Target, arsenite methyltransferase: MEHPQRFQHAGHSTQSLLDAKTVLKTIGLKAGDVFLDAGSGSGYLSLAASEIVGEKGKVYAVDIDEPSIDILKKEISDRKIKNIESIVADMTDKTPLATHSIDICLMANVLHGFVENQETTGVMIEITRVLKFGGTLAIVEFKKTRDIPGPPLNVKLSPQQVAAVITPYRYRKEQVVEVGPYHYVSLFIKK

Starting design, a 64-residue minibinder: MSDDVSAEELFEAALRNLRRRLRALRETGRDTPENRRRALRAFLEQLNSVREILADQEEERARR

Backbone model:
């Protein structure tokens, strides 16, 4: 469960716990990249990613929650953004995304849910399908400590637990980088 | 220790997805031959992904 911080940025006050530009810089997102926001919610990271990848790049924002995607679609329309495609889809099953099409895939604050639901094999099959060889898989999770925001301690994932989920699917662990007071980013390269 | 995911685990995940798709068709009254073919096609695409994962594991072992 997210920490409900009310910072007046409209229904995304909990998103203020994680600085989008810092995350996206840390994962190496650059102009021209094709980026997948797997479990995008209403698109906080996708909107920031759109600015970085630019008109020669592309953002795919995927979430199973249609109301969240509807919020993102409205924002895309209001801002006249041309390089985000939002998709209602279950990432544990085959999505409309093309095989070997993604440069960088991000799962921000979602992997713990897949682990809790015993859905990691399905999601890893699909991410591995869509990610290019040599592409980056980035996992953002809450630090596994007491008394900070995020899911219950027993649901929080340590970097070691994240690596145990990811590396069996042909990934090389690169590094773990702390982002802000509550999160870390684990980076993996598809072999 | 083995870092690779097993073939059985991969196939079981794809099969679980097919069963879920077929159940959804029955539950929504959309269990038509065309919709069954679409569900099968998605399953076969997942099996191709599973095959790629397994082939890459085999190729990695051969390099060592």
């Amino acid at each position: 469960m997210e920490h409900p911080q009310r910072f007046q940025h409209a229904g995304h006050s909990t998103q203020s716990l994680l600085d989008a530009k810092t995350v996206l810089k840390t994962i190496g997102l650059k102009a021209g990249d094709v980026f997948l926001d797997a479990g995008s919610g209403s698109g906080y990271l996708s909107l920031a990613a759109s600015e970085i990848v630019g008109e020669k790049g592309k953002v795919y924002a995927v979430d199973i929650d249609e109301p969240s995607i509807d919020i993102l679609k409205k924002e895309i329309s209001d801002r006249k953004i041309k390089n985000i495609e939002s998709i209602v889809a279950d990432m544990t099953d085959k999505t409309p995304l093309a095989t070997h099409s993604i440069d960088i895939c991000l799962m921000a604050n979602v992997l713990h849910g897949f682990v809790e639901n015993q859905e990691t094999t399905g999601v890893m099959i699909e991410i591995t399908r869509v990610l290019k060889f040599g592409g980056t898989l980035a996992i953002v999770e809450f630090k596994k400590t007491r008394d900070i925001p995020g899911p219950p301690l027993n649901v929080k994932l340590s970097p070691q637990q994240v690596a145990a989920v990811i590396t069996p699917y042909r990934y090389r662990k690169e590094q773990v980088v702390e982002v802000g007071p509550y999160h870390y980013v684990s980076l993996f390269i598809k072999k | 220790m083995s870092d690779d995911v097993s073939a059985e685990e991969l196939f079981e995940a794809a099969l679980r997805n097919l069963r879920r798709r077929l159940r959804a068709l029955r539950e929504t009254g959309r269990d038509t031959p065309e919709n069954r073919r679409r569900a099968l096609r998605a399953f076969l695409e997942q099996l191709n992904s599973v095959r790629e994962i397994l082939a890459d594991q085999e190729e990695e072992r051969a390099r060592r």

The site comprises a target helix bearing Thr121, Ile125, Thr128 and Arg129, flanked by loops that include Thr92 to Lys94 and Pro168 to Arg170. The binder meets it with two helices. All structures and reported effects on binding come from computation, not experiment. Each design modifies the parent, the best design so far, and every substitution is in the binder.

## Design 1

Gln46Tyr replaces a helix 2 glutamine that rests against target Lys94. The variant may well bind less tightly than the parent, by prediction. Tyrosine hydrogen-bonds to the backbone of target Thr92 and Gly122 and contacts Asp93, Lys94 and Ile125. Despite these additions, the ring may be too bulky here.

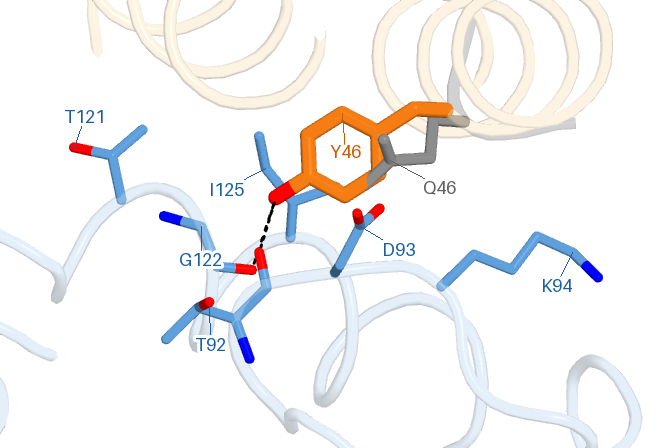
Gln46Tyr near target Thr92, Asp93, Lys94, Gly122 and Ile125, with the old side chain gray, the new one orange and target residues blue. These views use one predicted model apiece and draw its polar contacts as dashes; the discussion ignores those that don't recur across predictions.

## Design 2

Leu10Asn changes a helix 1 leucine lying against target Ile125 and Tyr169, while Ala42Glu changes a helix 2 alanine that grazes target Lys94. The pair produces much weaker predicted binding, with no reliable placement of the binder. Putting a polar amide in a hydrophobic contact is a plausible cause, but neither substitution is tested alone.

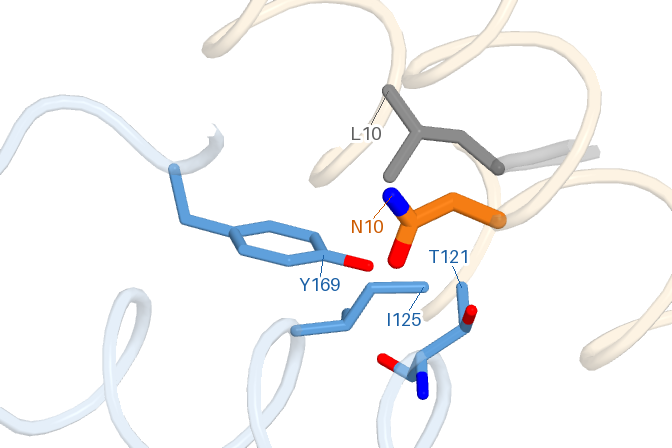
Leu10Asn, overlaid on the parent's pose, beside target Thr121, Ile125 and Tyr169.

## Design 3

Asn17Tyr removes a helix 1 amide that hydrogen-bonds to the backbone of target Thr92 and touches Asp93. Predicted target engagement is reduced. The ring lies against target Thr92, Asp93 and Gly122 without that hydrogen bond, suggesting that extra surface cannot replace a well-placed polar group.

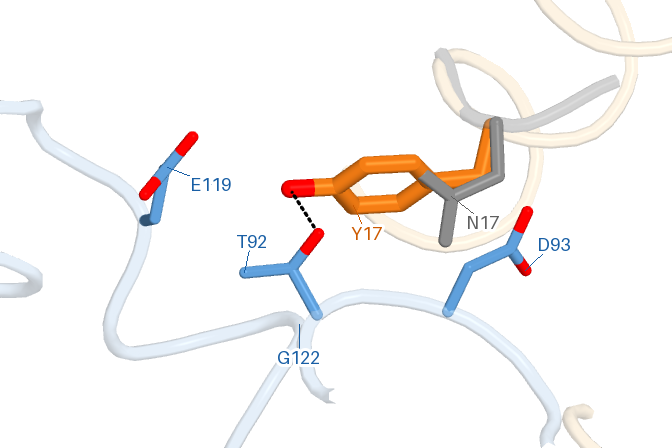
Asn17Tyr with target Thr92, Asp93, Glu119 and Gly122.

## Design 4

Glu52Asp shortens a helix 2 side chain that hydrogen-bonds to target His100. As a result, predicted affinity is gained, and this design becomes the parent. Asp52 has no lasting target contact, binder Gln46 leaves target Lys94, and binder Arg20 approaches the like-charged target Arg6. These changes do not explain the gain.

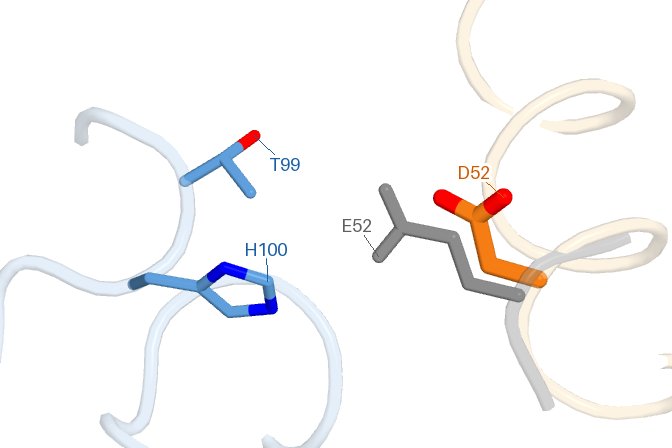
Glu52Asp near target Thr99 and His100.

## Design 5

Leu10Ser and Arg16Ser alter helix 1, and Asp56Glu and Gln57Ser alter helix 2. In the parent, Leu10 contacts target Ile125, Arg16 brushes target Gln118, and both Asp56 and Gln57 reach target Arg170, the former only slightly. Predicted binding is far weaker, and the binding mode is uncertain. Loss of the hydrophobic leucine is again a candidate cause, though only one of four.

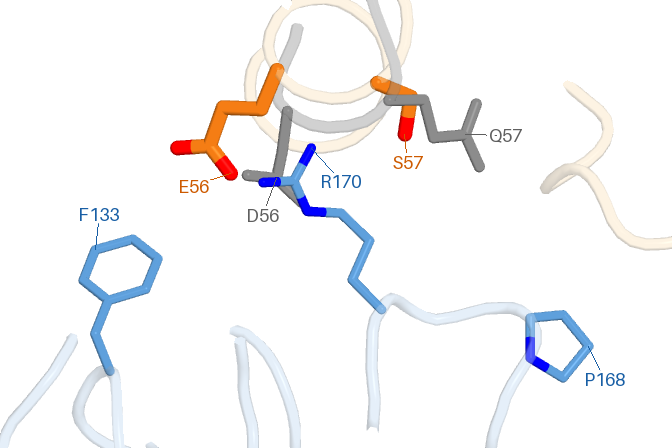
Asp56Glu and Gln57Ser with target Phe133, Pro168 and Arg170.

## Design 6

This design combines Glu12Arg, Arg36Asn, Glu45Val and Asp56His. Glu12 and Arg36 have no steady partners on the target. On helix 2, Glu45 forms a salt bridge with target Lys94, and Asp56 skims target Arg170. Predicted binding improves, and all four substitutions are carried forward.

Val45 lies against target Lys94 and Arg129, and His56 against target Arg170 and Lys191, while Arg12 and Asn36 stay clear. Binder Asn17 gains a hydrogen bond to target Asp93, and binder Gln46 and Val50 gain contacts with target Lys94 and Ile125, respectively. Packing along the hydrocarbon stems of lysine and arginine may outweigh the lost charge pairing, although no substitution can be credited individually.

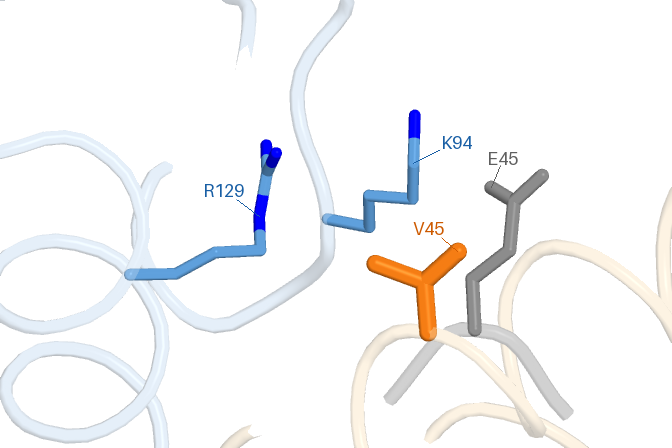
Glu45Val beside target Lys94 and Arg129.

## Design 7

Arg38Asp and Ser49Val both fall on helix 2, where Arg38 makes no stable target contact and Ser49 lightly touches target Ile125 and Arg129. The variant is expected to bind far less tightly than the parent. No dependable complex emerges, so the effects of the charge reversal and the larger side chain cannot be separated here.

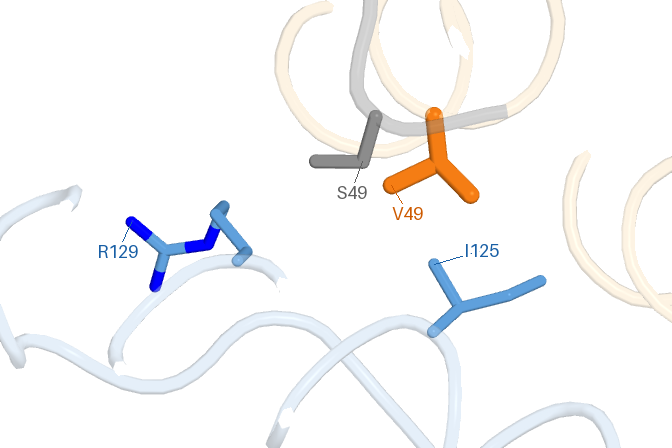
Ser49Val, superimposed on the parent's pose, near target Ile125 and Arg129.

## Design 8

Leu10Phe enlarges the residue against target Ile125 and Tyr169, and Ala42Pro replaces an alanine now resting on target Lys94. Together they produce much weaker predicted binding and no trustworthy pose. Phenylalanine may not fit the leucine's space, or proline, which lacks a backbone NH, may disrupt helix 2.

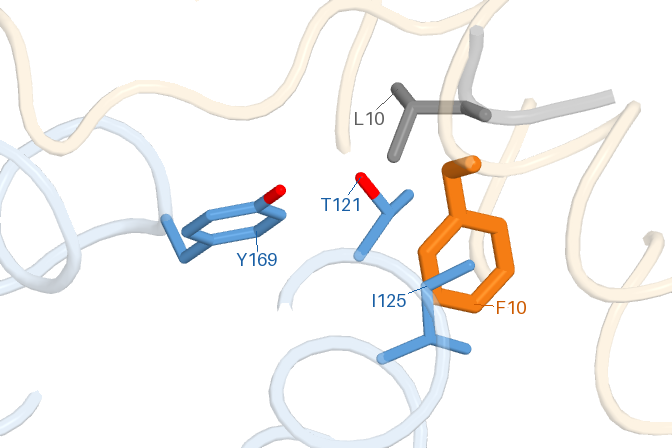
Leu10Phe, placed on the parent's pose, with target Thr121, Ile125 and Tyr169.

## Design 9

Ser49Val alone replaces the serine at the edge of target Ile125 and Arg129. Predicted engagement is sharply reduced, and the binder cannot be placed with confidence. Valine therefore suffices to cause a loss like that of design 7, perhaps because this parent cannot accommodate its branched side chain.

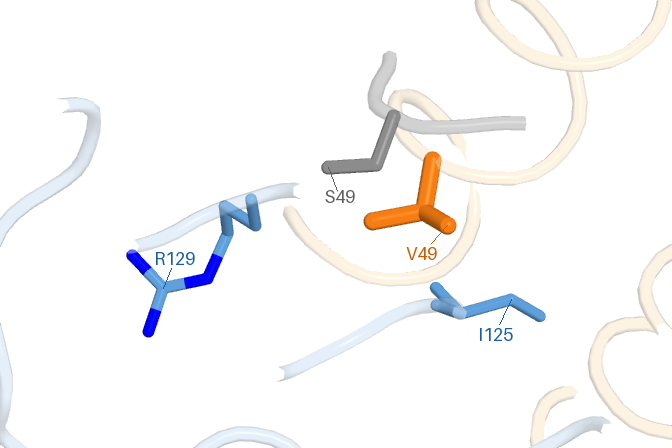
Ser49Val, overlaid on the parent's pose, beside target Ile125 and Arg129.

## Design 10

Asp3Arg reverses a charge in the binder's N-terminal loop, which just reaches target Pro168. Predicted affinity is essentially neither gained nor lost, and the parent is retained. Arginine makes the same glancing contact, so charge appears to matter little here.

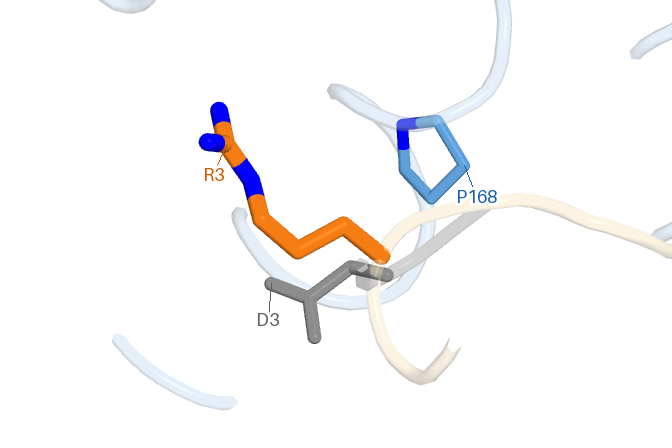
Asp3Arg near target Pro168.

## Design 11

Ser49Asn introduces an amide where serine grazes target Ile125 and Arg129. Computed binding is much weaker, with no well-defined complex. Both a polar and a nonpolar replacement fare badly in this parent, which suggests limited room.

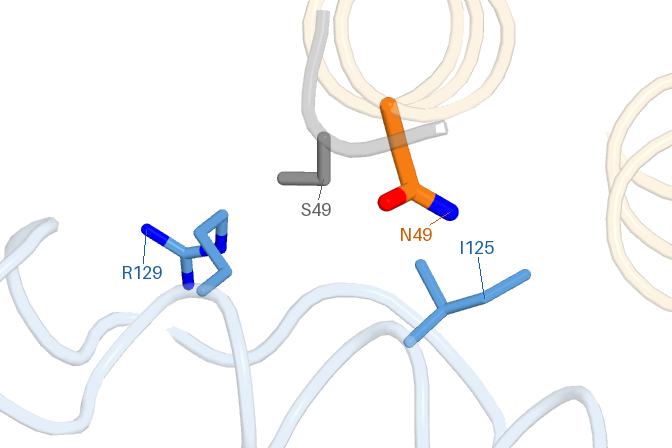
Ser49Asn, superimposed on the parent's pose, with target Ile125 and Arg129.

## Design 12

This design combines Asp3Asn, Leu10Met, Ala13Glu and Gln46Asn. On the target, Asp3 brushes Pro168, Leu10 contacts Ile125 and Tyr169, Ala13 meets Thr121, and Gln46 rests on Lys94. Predicted binding weakens.

Asn3 remains peripheral, and Met10 keeps target Ile125 but loses Tyr169. Glu13 touches target Thr121 and Gly122. Asn46 hydrogen-bonds to target Asp93, while binder Asn17 loses its own bond to that residue. Reduced hydrophobic packing may contribute, but the substitutions are not separated.

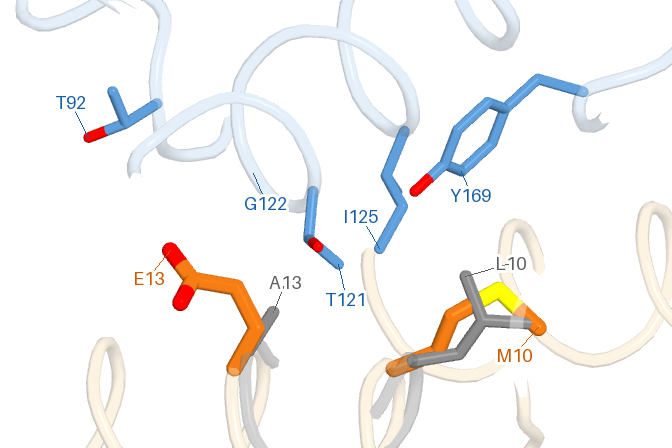
Ala13Glu and Leu10Met with target Thr92, Thr121, Gly122, Ile125 and Tyr169.

## Design 13

Asn17Ser and Arg21Glu change two helix 1 residues facing the same loop. Asn17 hydrogen-bonds to target Asp93 and the Thr92 backbone, while Arg21 forms a salt bridge with target Asp93 and a hydrogen bond to the Lys94 backbone. The variant is predicted to bind far less tightly, and its position is unresolved. Serine may be too short for the bonds, and glutamate would be expected to repel Asp93.

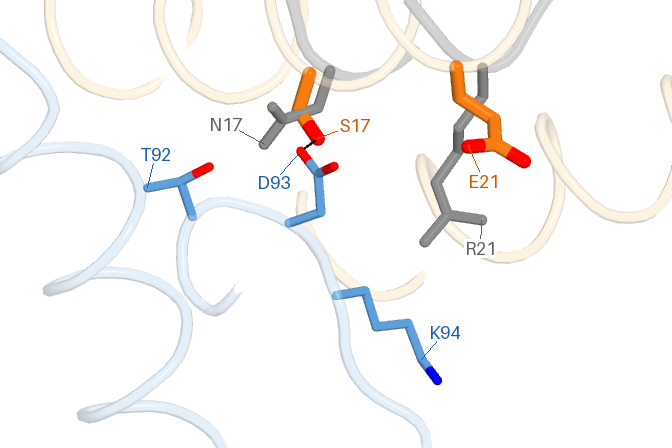
Asn17Ser and Arg21Glu beside target Thr92, Asp93 and Lys94.

## Design 14

Thr28Ser removes a methyl group from a helix 1 residue with no persistent target contact. It produces nearly unaltered predicted binding, and the parent stands. Serine also stays off the target, consistent with the neutral result, although binder Ile53 loses contact with target Tyr169.

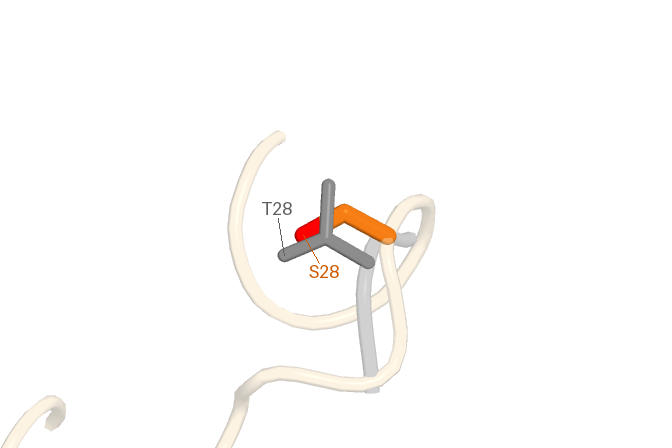
Thr28Ser, with no target residue close enough to draw.

## Design 15

Arg21Tyr replaces the arginine that engages target Asp93 and the Lys94 backbone. Predicted engagement is greatly reduced, and no credible pose results. Neutral tyrosine cannot form the salt bridge, which points to the importance of arginine's charge and reach.

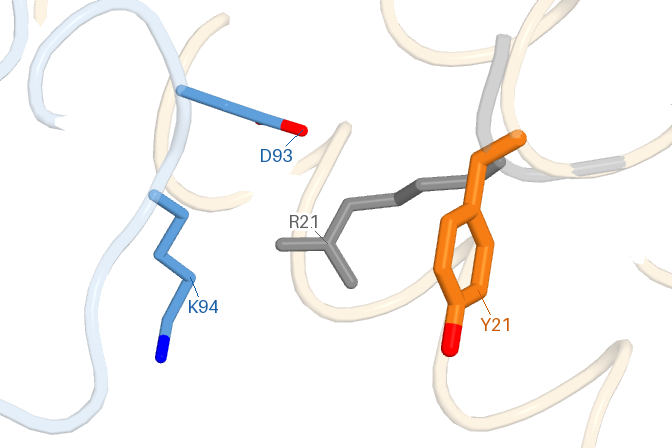
Arg21Tyr, placed on the parent's pose, near target Asp93 and Lys94.

## Design 16

Leu25Asn changes a helix 1 residue with no steady target contact, and Ser49Val changes the serine bordering target Ile125 and Arg129. Predicted affinity is gained, and the design becomes the parent.

Val49 now sits against target Ile125, Thr128 and Arg129. Binder Val50 and Ile53 leave target Ile125, and Ile53 also trades target Tyr169 for Arg170. This design differs from design 9 only by Leu25Asn, yet Asn25 does not engage the target. It may let the helices adjust to admit valine, but the contacts do not establish this, and Leu25Asn is not tested alone.

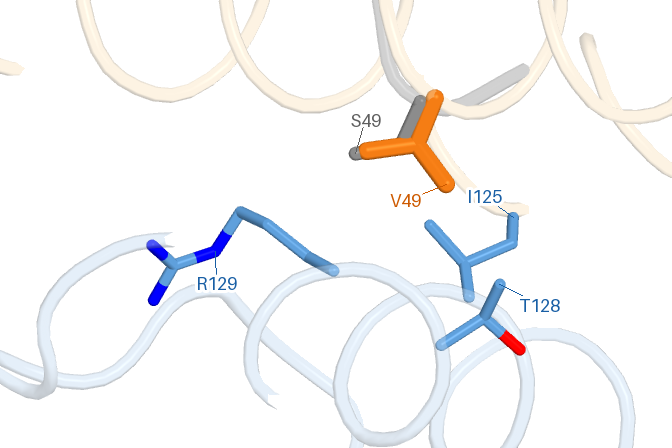
Ser49Val with target Ile125, Thr128 and Arg129.

## Design 17

Glu9Tyr and Asn17Pro alter helix 1, where Glu9 hydrogen-bonds to target Thr121 and Asn17 to target Thr92 and Asp93. Predicted binding is far weaker. Tyr9 only skims target Thr121, and Pro17 touches target Asp93 without hydrogen bonding. Binder Leu10 also loses target Tyr169. The missing bonds and distortion of the helix by proline could both contribute.

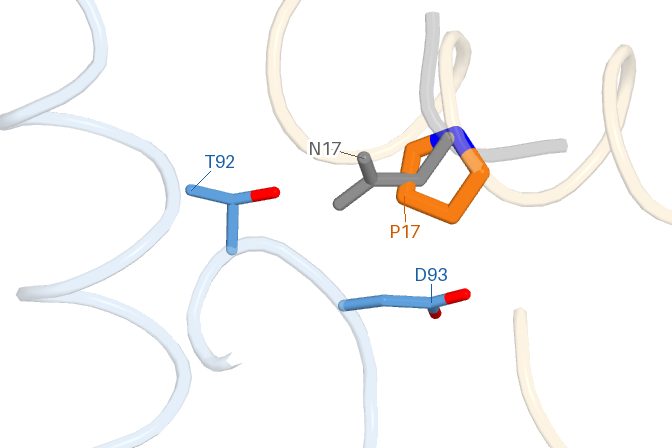
Asn17Pro beside target Thr92 and Asp93.

## Design 18

Arg21Tyr removes the salt-bridge partner of target Asp93, and Gln46Lys replaces a glutamine lying against target Lys94 and Ile125. Predicted binding weakens greatly. Tyr21 makes only slight contact with target Lys94. Lys46 forms a salt bridge with target Glu126 and a hydrogen bond to the Asp93 backbone, but approaches the positively charged Arg129. As in design 15, losing Arg21 is a likely cause, and the new bonds evidently do not compensate.

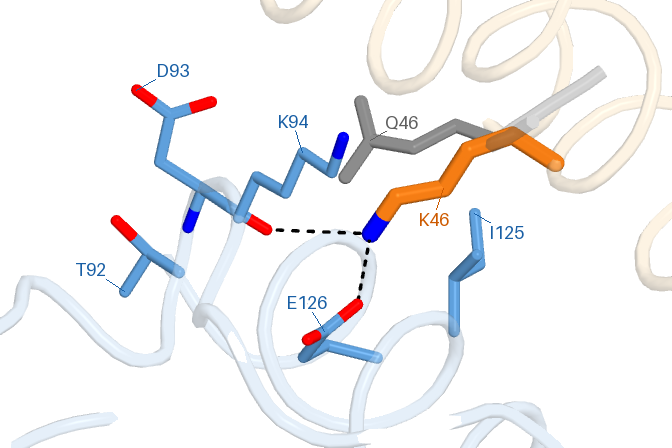
Gln46Lys with target Thr92, Asp93, Lys94, Ile125 and Glu126.

## Final design

The best overall is design 16: MSDDVSAEELFRAALRNLRRRLRANRETGRDTPENNRRALRAFLVQLNVVRDILAHQEEERARR

It carries Glu12Arg, Leu25Asn, Arg36Asn, Glu45Val, Ser49Val, Glu52Asp and Asp56His. Its interface is modelled with confidence, and its predicted binding is far stronger than that of the starting design.

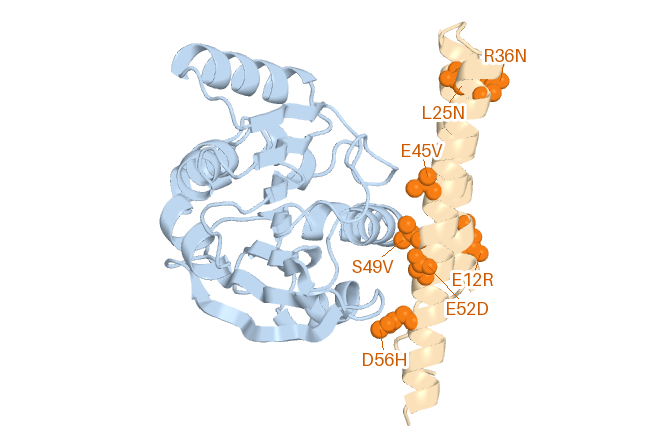
The final complex, with the target pale blue, the binder pale orange and side chains that differ from the start as orange spheres.

## What the target wants

On binder helix 1, the predictions favor precise polar contacts with the target loop: a compact amide at position 17 for Thr92 and Asp93, and arginine at 21 for Asp93 and the Lys94 backbone. They also favor retaining Leu10 against target Ile125 and Tyr169, and Glu9 and Ala13 against target Thr121, although these three are varied only alongside other substitutions.

On helix 2, they favor modest packing residues against the target's basic side chains: Ala42, Val45 and Gln46 at Lys94, and Ile53 and His56 at Arg170. Binder Glu60 adds a salt bridge to target Lys191, and the shorter aspartate is preferred at 52 for unclear reasons. Valine at 49 suits target Ile125, Thr128 and Arg129, but is favored only when accompanied by Asn25.

The predictions disfavor tyrosine at binder positions 17, 21 and 46, and enlarging Ser49 on its own. Designs with proline in either helix or an acid facing target Asp93 from position 21 also fare poorly, though each carries a second substitution.